# A nanobody at a growth inhibitor's proline-rich face: questions and predictions

What does a binder do with a phenylalanine held out in a loop, with prolines, an acidic strand and a glycine-rich turn around it? That residue gives this site its character. The target is a growth inhibitor from unclassified Halobacteriales, and the binder is a nanobody. Every structure and every outcome here is computed; none has been measured.

Target sequence: MVARHCCGTRGDRGLRRVARGRRREGVALAPYERGDVVWHPAPFRDGGRPYVILSDDDHPFYGEEYVAIGVTTTERKRAVALTPETWDEGGSPKPSWASPWYILTVKHATISDRLGLITPETTNEIATKVAKLIGVDTSSE

Starting nanobody: QVQLQESGGGLVQAGGSLRLSCAVSGIAISKANLYWYRQAPGKQRELVAIIPIGGGTYYADSAKGRFTISRDNTKNTVYLQMDNLKPEDTAVYYCNANKGFNEYWGQGTQVTVSS

A model of the two together, with the target as the first chain:
């Protein structure tokens, strides 16, 4: 028996070989990637909403946990709009905004499904705004 | 230029089954999140089933265990298998596809369940 949870860090190549969309017991077999938009916990449940995955395979628990940003349907100052042009795949049924202050860790097993993928450019914009909110100076004012 | 056309509705006795189809043109359904909605007379349109691009299937409580959403990417068609139908399932059923935040709707197909 190898160490628990080492599967997410057992060399990146193993996790990347699983075809996207494969599932077991309602849970995706492949890790979610930076820029994926996922439901957490589930549709039709109180508190369910989309989240943008910001972390990648540098996360110490990649494949098991993710840093994610909540998506809402309310336009707010400093939120990042998710326009039709920001979606490489899938989408959301309503105009949506990624809220950089809505940061959390999401466990792989609690994600019900993937709704889409946003562009690297938009993902980086979200990450920059998150960094500013938690005290990292990203401006060269 | 995106078009969705539902078919397969009709009159059925309680306990019966129907299979709805939604033929889609103008977008690949493999790139969209896919939905079935229904609207009963005098009621608000309600979401019945979802199949997101990730491939899971999700149902409103009223549909769980009786309805099955599926898709055939080669035919670019979405299905709703409805079993053990009840009079309260009587409604116009609408197919919906979402890409970006654009929503595309069919014109609906009538399902009538007699007691």

Numbering runs sequentially along each chain. The phenylalanine is target F44. In the starting model, binder L47, I50, Y58 and A60 lie against it. CDR2 also runs along target S112 to G116, while CDR3 reaches T83, P84 and the G90 to P95 loop. The template is the best design so far, and each trial mutates it.

## 1. Positions 53, 58 and 100

What follows from I to Y at position 53, Y to F at position 58 and G to R at position 100?

Prediction: a large loss; the template stays. The model no longer places the binder reliably, so the new contacts are unknown. In the template, I53 rests on target E89, G90, R114, L115 and G116, Y58 hydrogen-bonds to R23 and D113, and G100 pairs backbone to backbone with G90 and S92. Arginine's bulk may not suit that close backbone contact, though the three mutations cannot be separated.

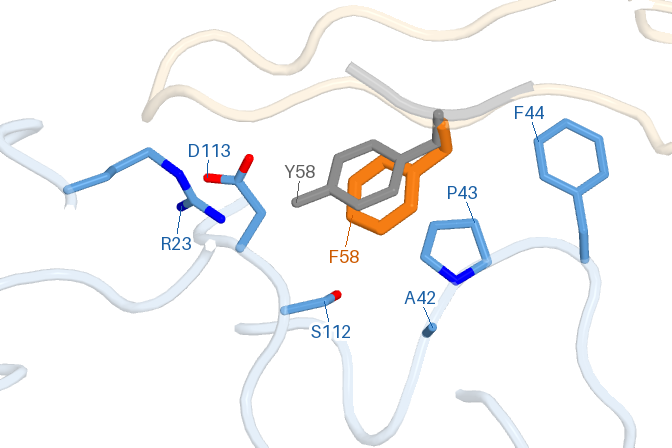
Y to F at position 58, laid onto the earlier pose, near target R23, P43, F44 and D113; old side chain gray, new one orange, target residues blue. Throughout, dashed lines are the polar contacts of just the one model drawn; only those that persist from model to model count as bonds in the text.

## 2. Positions 33, 55 and 102

What if N becomes L at position 33, G becomes R at position 55 and N becomes R at position 102?

Prediction: strongly disfavored by the calculation, leaving the template unchanged. No trustworthy placement emerges. N33, in CDR1, uses its side chain to hydrogen-bond to the backbone of target G91 and L115. Leucine has no polar group to replace that, a plausible part of the loss. G55 only grazes R23 and D113, and N102 has no steady contact.

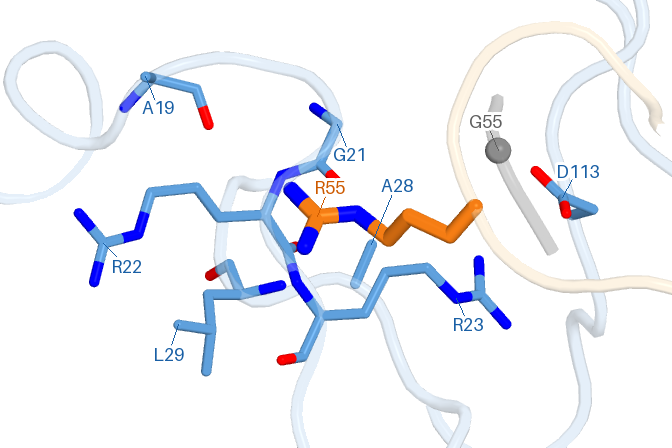
G to R at position 55, laid onto the earlier pose, near target R22, R23 and D113.

## 3. Positions 52, 56 and 101

Can the interface take P to T at position 52, G to Y at position 56 and F to H at position 101?

Prediction: the modelled interface deteriorates badly, and the template is kept. P52 lies on target D113 and L115, G56 makes a backbone hydrogen bond to D113, and F101 covers T83, P84, K94 and P95. Histidine is more polar than phenylalanine, so it may suit that proline-lined patch less well. The pose is too uncertain to show which mutation matters most.

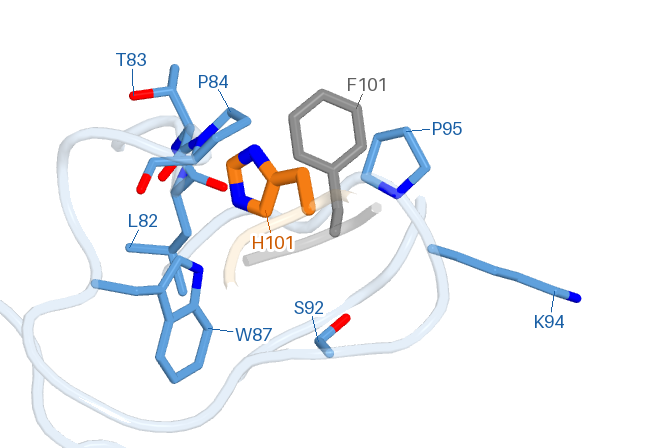
F to H at position 101, laid onto the earlier pose, near target T83, P84, K94 and P95.

## 4. Positions 33, 99 and 103

How does the template respond to N to Y at position 33, K to Y at position 99 and E to W at position 103?

Prediction: it ranks far worse, so nothing is adopted. The binding pose becomes unreliable. Tyrosine keeps a polar group at 33 but is much larger than asparagine, which may be hard to fit beside target G91 and L115. K99 merely brushes G90, and E103 rests on P93. The result does not reveal whether tryptophan at 103 helps or hurts by itself.

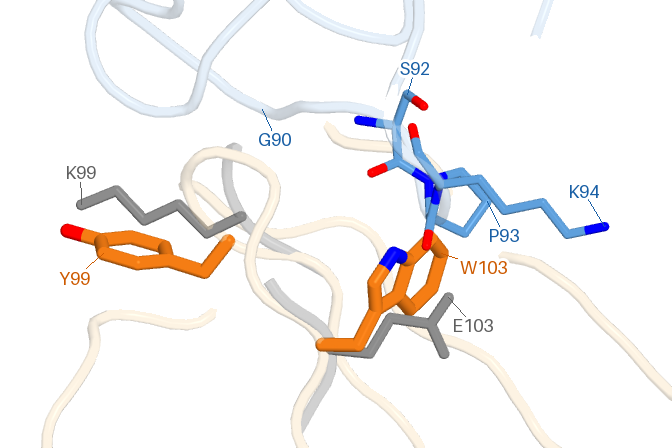
E to W at position 103 and K to Y at position 99, laid onto the earlier pose, near target G90, S92, P93 and K94.

## 5. Positions 33, 58 and 100

Would N to F at position 33, Y to F at position 58 and G to S at position 100 work together?

Prediction: a heavy loss, with the template retained. Confidence in the complex collapses. Phenylalanine cannot make the side-chain hydrogen bonds that N33 offers to the backbone of target G91 and L115, which may contribute. Serine at 100 is a small change beside G90 and S92, but its own effect remains hidden.

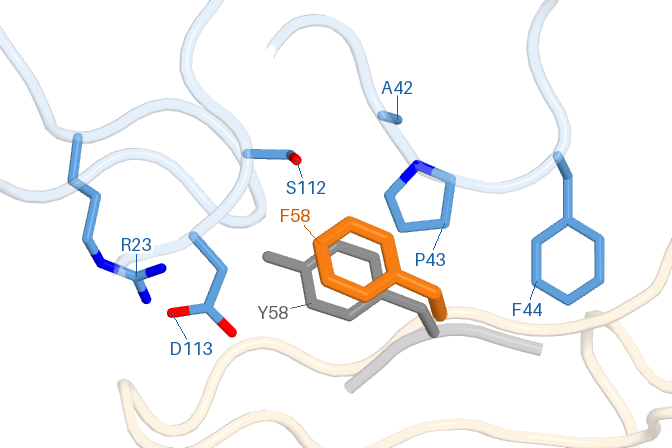
Y to F at position 58, near target R23, P43, F44, S112 and D113.

## 6. Positions 33, 58 and 101

And if N to F at position 33 and Y to F at position 58 come with F to G at position 101?

Prediction: again far worse, and the template stands. The model offers no dependable arrangement. F101 is the CDR3 side chain lying over target T83, P84, K94 and P95; glycine leaves no side chain to cover them. That may add to the damage, but the other two mutations could be responsible as well.

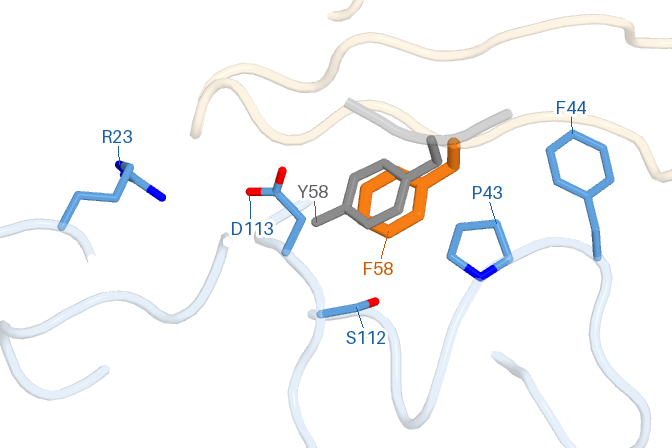
Y to F at position 58, near target R23, P43, F44, S112 and D113.

## 7. Positions 55 and 59

What do G to H at position 55 and Y to L at position 59 do?

Prediction: the calculation strongly disfavors the pair, and the template does not change. G55 sits lightly beside target R23 and D113, and Y59 lightly beside F44. These slight contacts do not explain so large a loss. One possibility is that histidine adds bulk where glycine had none.

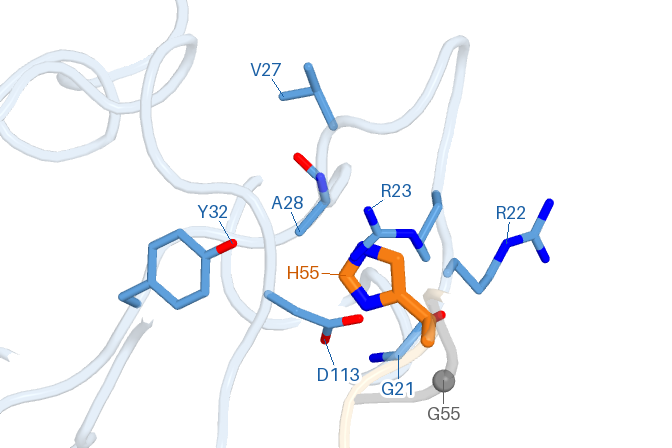
G to H at position 55, laid onto the earlier pose, near target R22, R23 and D113.

## 8. Positions 58, 99 and 100

What happens with Y to F at position 58, K to N at position 99 and G to A at position 100?

Prediction: a gain; this design becomes the new template. F58 gives up Y58's hydrogen bonds to target R23, D113 and the backbone of S112, yet still lies on P43, F44, S112 and D113, and adds A42. A100 touches W87 and keeps its backbone bond to G90, but not the one to S92. N99 still only brushes G90.

Elsewhere, Y35 reaches P93 and G55 gains a backbone bond to D113, while K31 loses its bond to G90 and F101 loses T83 and P84. Phenylalanine's hydrophobic ring may suit P43 and F44 well enough to offset the lost polar contacts, but the gain belongs to all three mutations together.

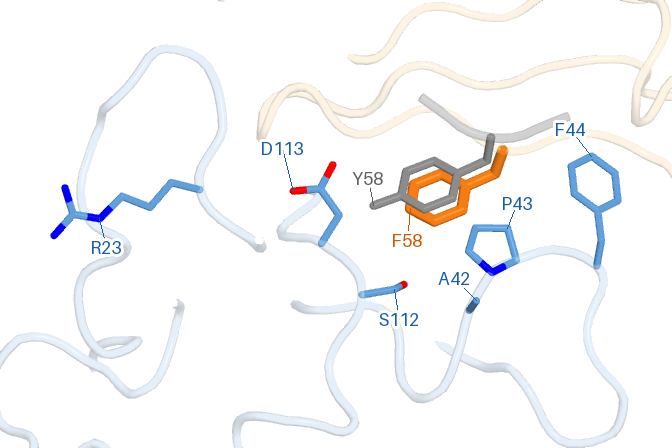
Y to F at position 58, near target A42, P43, F44, S112 and D113.

## 9. Positions 31 and 54

Can K become T at position 31 while G becomes P at position 54?

Prediction: far worse than the template, which remains in place. The binder's placement is lost. K31 now only skims target G90, whereas G54 holds a backbone-to-backbone hydrogen bond with R114. Proline's ring stiffens the backbone, which may disturb that link; the pairing with the change at 31 leaves this unproven.

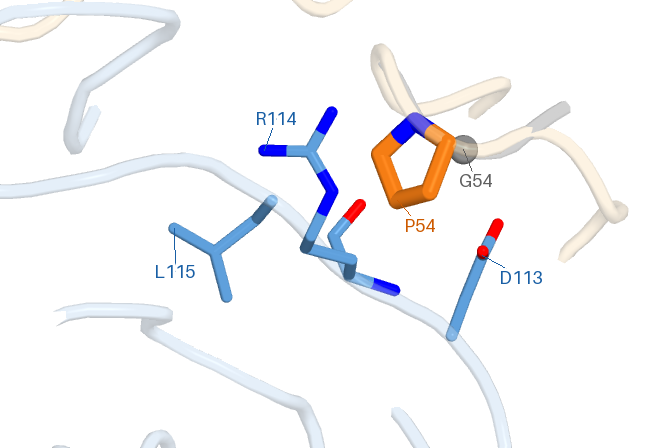
G to P at position 54, laid onto the earlier pose, near target D113, R114 and L115.

## 10. Positions 53, 55 and 56

How do I to N at position 53, G to Y at position 55 and G to R at position 56 fare?

Prediction: a severe loss, so the template is untouched. No credible pose remains. I53 lies against target E89, R114 and L115, and both glycines make backbone hydrogen bonds to D113. Asparagine is more polar than isoleucine and may be a poorer partner for L115, but the two glycine replacements are equally open to blame.

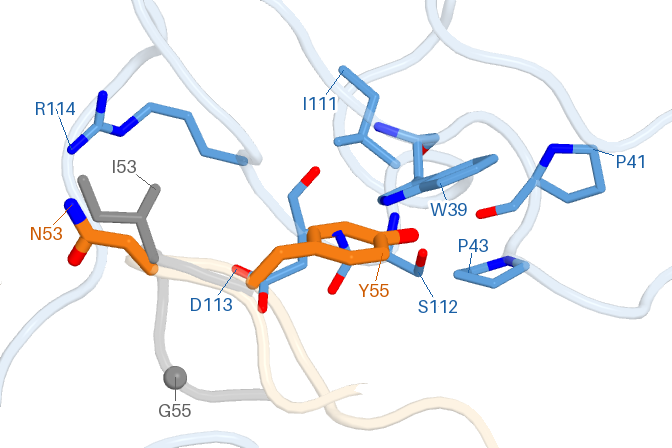
I to N at position 53 and G to Y at position 55, laid onto the earlier pose, near target P43, S112, D113 and R114.

## 11. Positions 50, 59 and 103

What about I to D at position 50, Y to N at position 59 and E to Y at position 103?

Prediction: the modelled interface deteriorates sharply; the template survives. I50 is a hydrophobic CDR2 residue against target P43 and F44, so a charged aspartate there is a likely source of trouble. Y59 and E103 make only light contact, with F44 and P93 respectively, and their separate effects are unresolved.

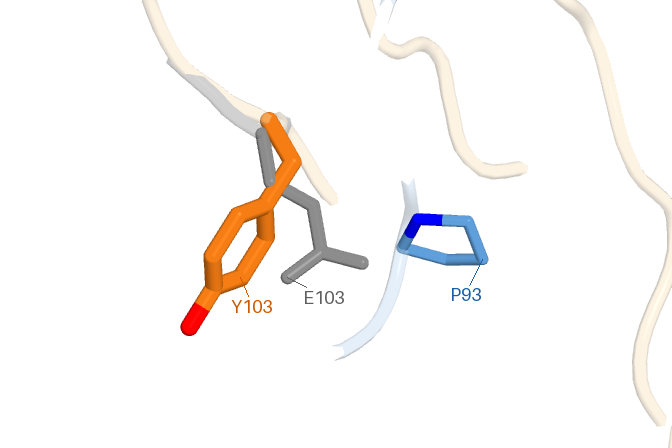
E to Y at position 103, laid onto the earlier pose, near target P93.

## 12. Positions 50 and 54

Does a gentler I to V at position 50, joined by G to H at position 54, change the picture?

Prediction: this pair also ranks far worse, and the template holds. Valine is still hydrophobic, only smaller, beside target P43 and F44. Histidine puts a bulky side chain where G54 bonds backbone to backbone with R114, which may make it the likelier problem. The trial cannot confirm that.

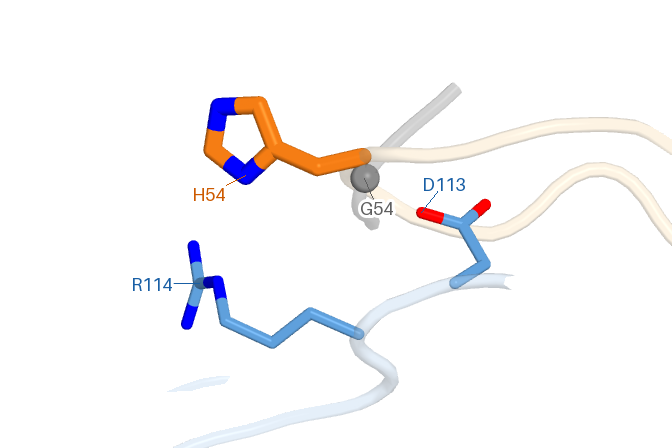
G to H at position 54, laid onto the earlier pose, near target D113 and R114.

## 13. Positions 101 and 103

What do two methionines bring, F to M at position 101 and E to M at position 103?

Prediction: favored by the calculation, and the new template. M101 lies on target T83, P84 and P95, where F101 had only brushed P84. M103 settles on P93, which E103 had barely met. N98 also reaches P93, and A100 regains its backbone bond to S92, while Y35 loses P93. Methionine is uncharged and hydrophobic, which plausibly suits these prolines; the two contributions are not separated.

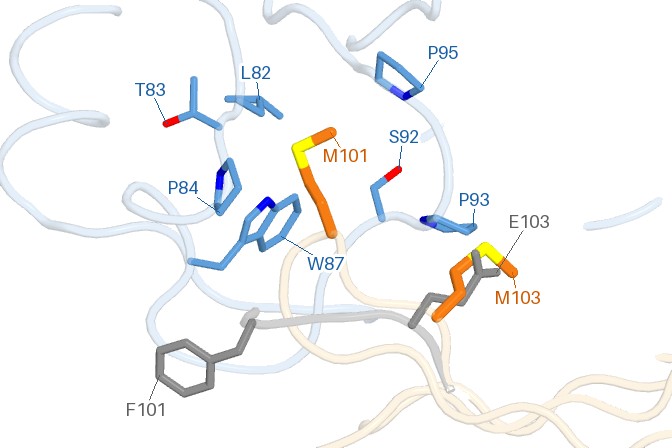
F to M at position 101 and E to M at position 103, with the old binder laid onto the new pose, near target T83, P84, P93 and P95.

## 14. Positions 35, 50 and 59

Is anything gained from Y to V at position 35, I to W at position 50 and Y to V at position 59?

Prediction: practically level, so the template is not replaced. The binder adopts a different pose. V35 lies on target P93, W50 leaves P43 and F44 for P93 and L115, and V59 meets C6. New hydrophobic contacts may simply balance those given up, and the shifted pose prevents a position-by-position verdict.

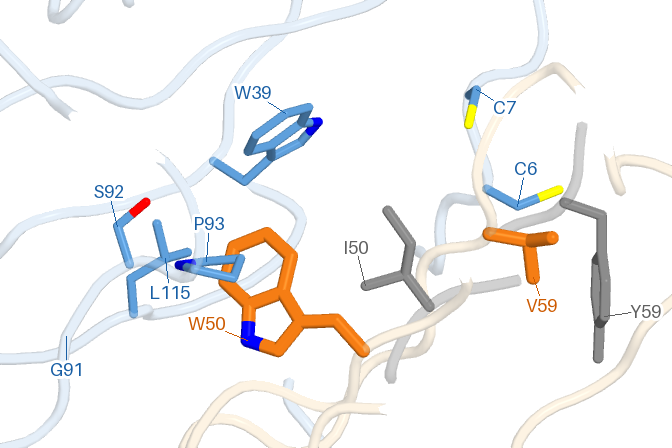
I to W at position 50 and Y to V at position 59, near target C6, P93 and L115.

## 15. Positions 53, 59 and 99

Finally, what comes of I to V at position 53, Y to N at position 59 and N to K at position 99?

Prediction: a further gain, and this design becomes the template. V53 keeps target R114 and L115 but drops E89, G90 and G116. N59 still just grazes F44, and K99, the starting residue restored, lightly touches D88 and G90. A100 adds P84. Against that, P52 loses L115, F58 loses A42 and N98 loses its bond to the backbone of S92. The contacts do not account for the gain, although valine, still hydrophobic, may be enough for L115.

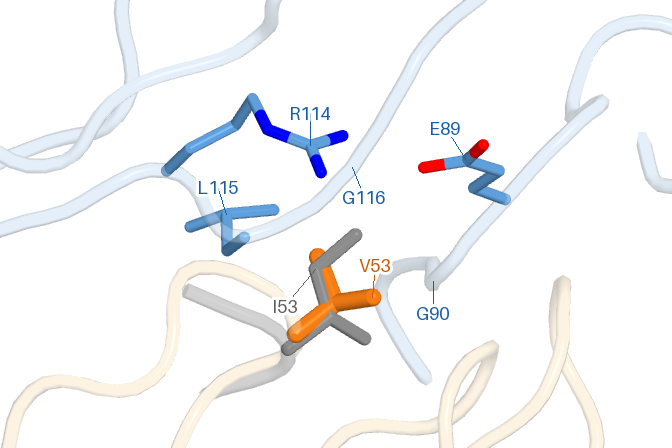
I to V at position 53, near target E89, G90, R114, L115 and G116.

## The best design

The last template is the best overall, and it ranks far better than the start in the calculation. It differs by V53, F58, N59, A100, M101 and M103.

Final nanobody: QVQLQESGGGLVQAGGSLRLSCAVSGIAISKANLYWYRQAPGKQRELVAIIPVGGGTFNADSAKGRFTISRDNTKNTVYLQMDNLKPEDTAVYYCNANKAMNMYWGQGTQVTVSS

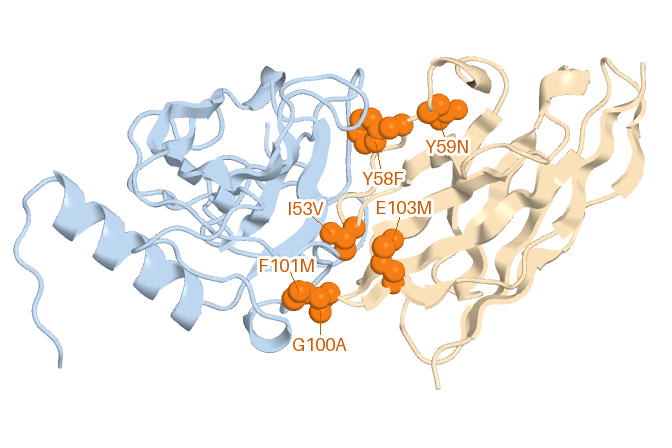
The whole final complex, target pale blue and binder pale orange, with the side chains that differ from the start as orange spheres.

## What does this target want from a binder?

The predictions favor a hydrophobic CDR2 surface against target P43, F44 and L115. F58 fits there, although it also appears in losing combinations, and V53 works in the best design. At 50, aspartate and valine occur only in losing trials, while tryptophan comes with a changed pose and no gain; I50 is the safer choice.

CDR3 is best served by uncharged, hydrophobic side chains over T83, P84, P93 and P95: M101 and M103. At 101, histidine and glycine appear only in losses, as do tryptophan and tyrosine at 103, always with other mutations. At 100, small alanine belongs to a gain, whereas arginine and serine occur in losses.

Keep N33, whose side chain bonds to the backbone of G91 and L115; leucine, tyrosine and phenylalanine all appear in losing sets. Keep G54, G55 and G56, whose backbones bond to R114 and D113, since every replacement tried there comes with a large predicted loss. Because mutations arrived together, these are cautious preferences, not proven rules. One loose end remains: binder K64 sits near target R45, a pairing of like charges that could be worth relieving.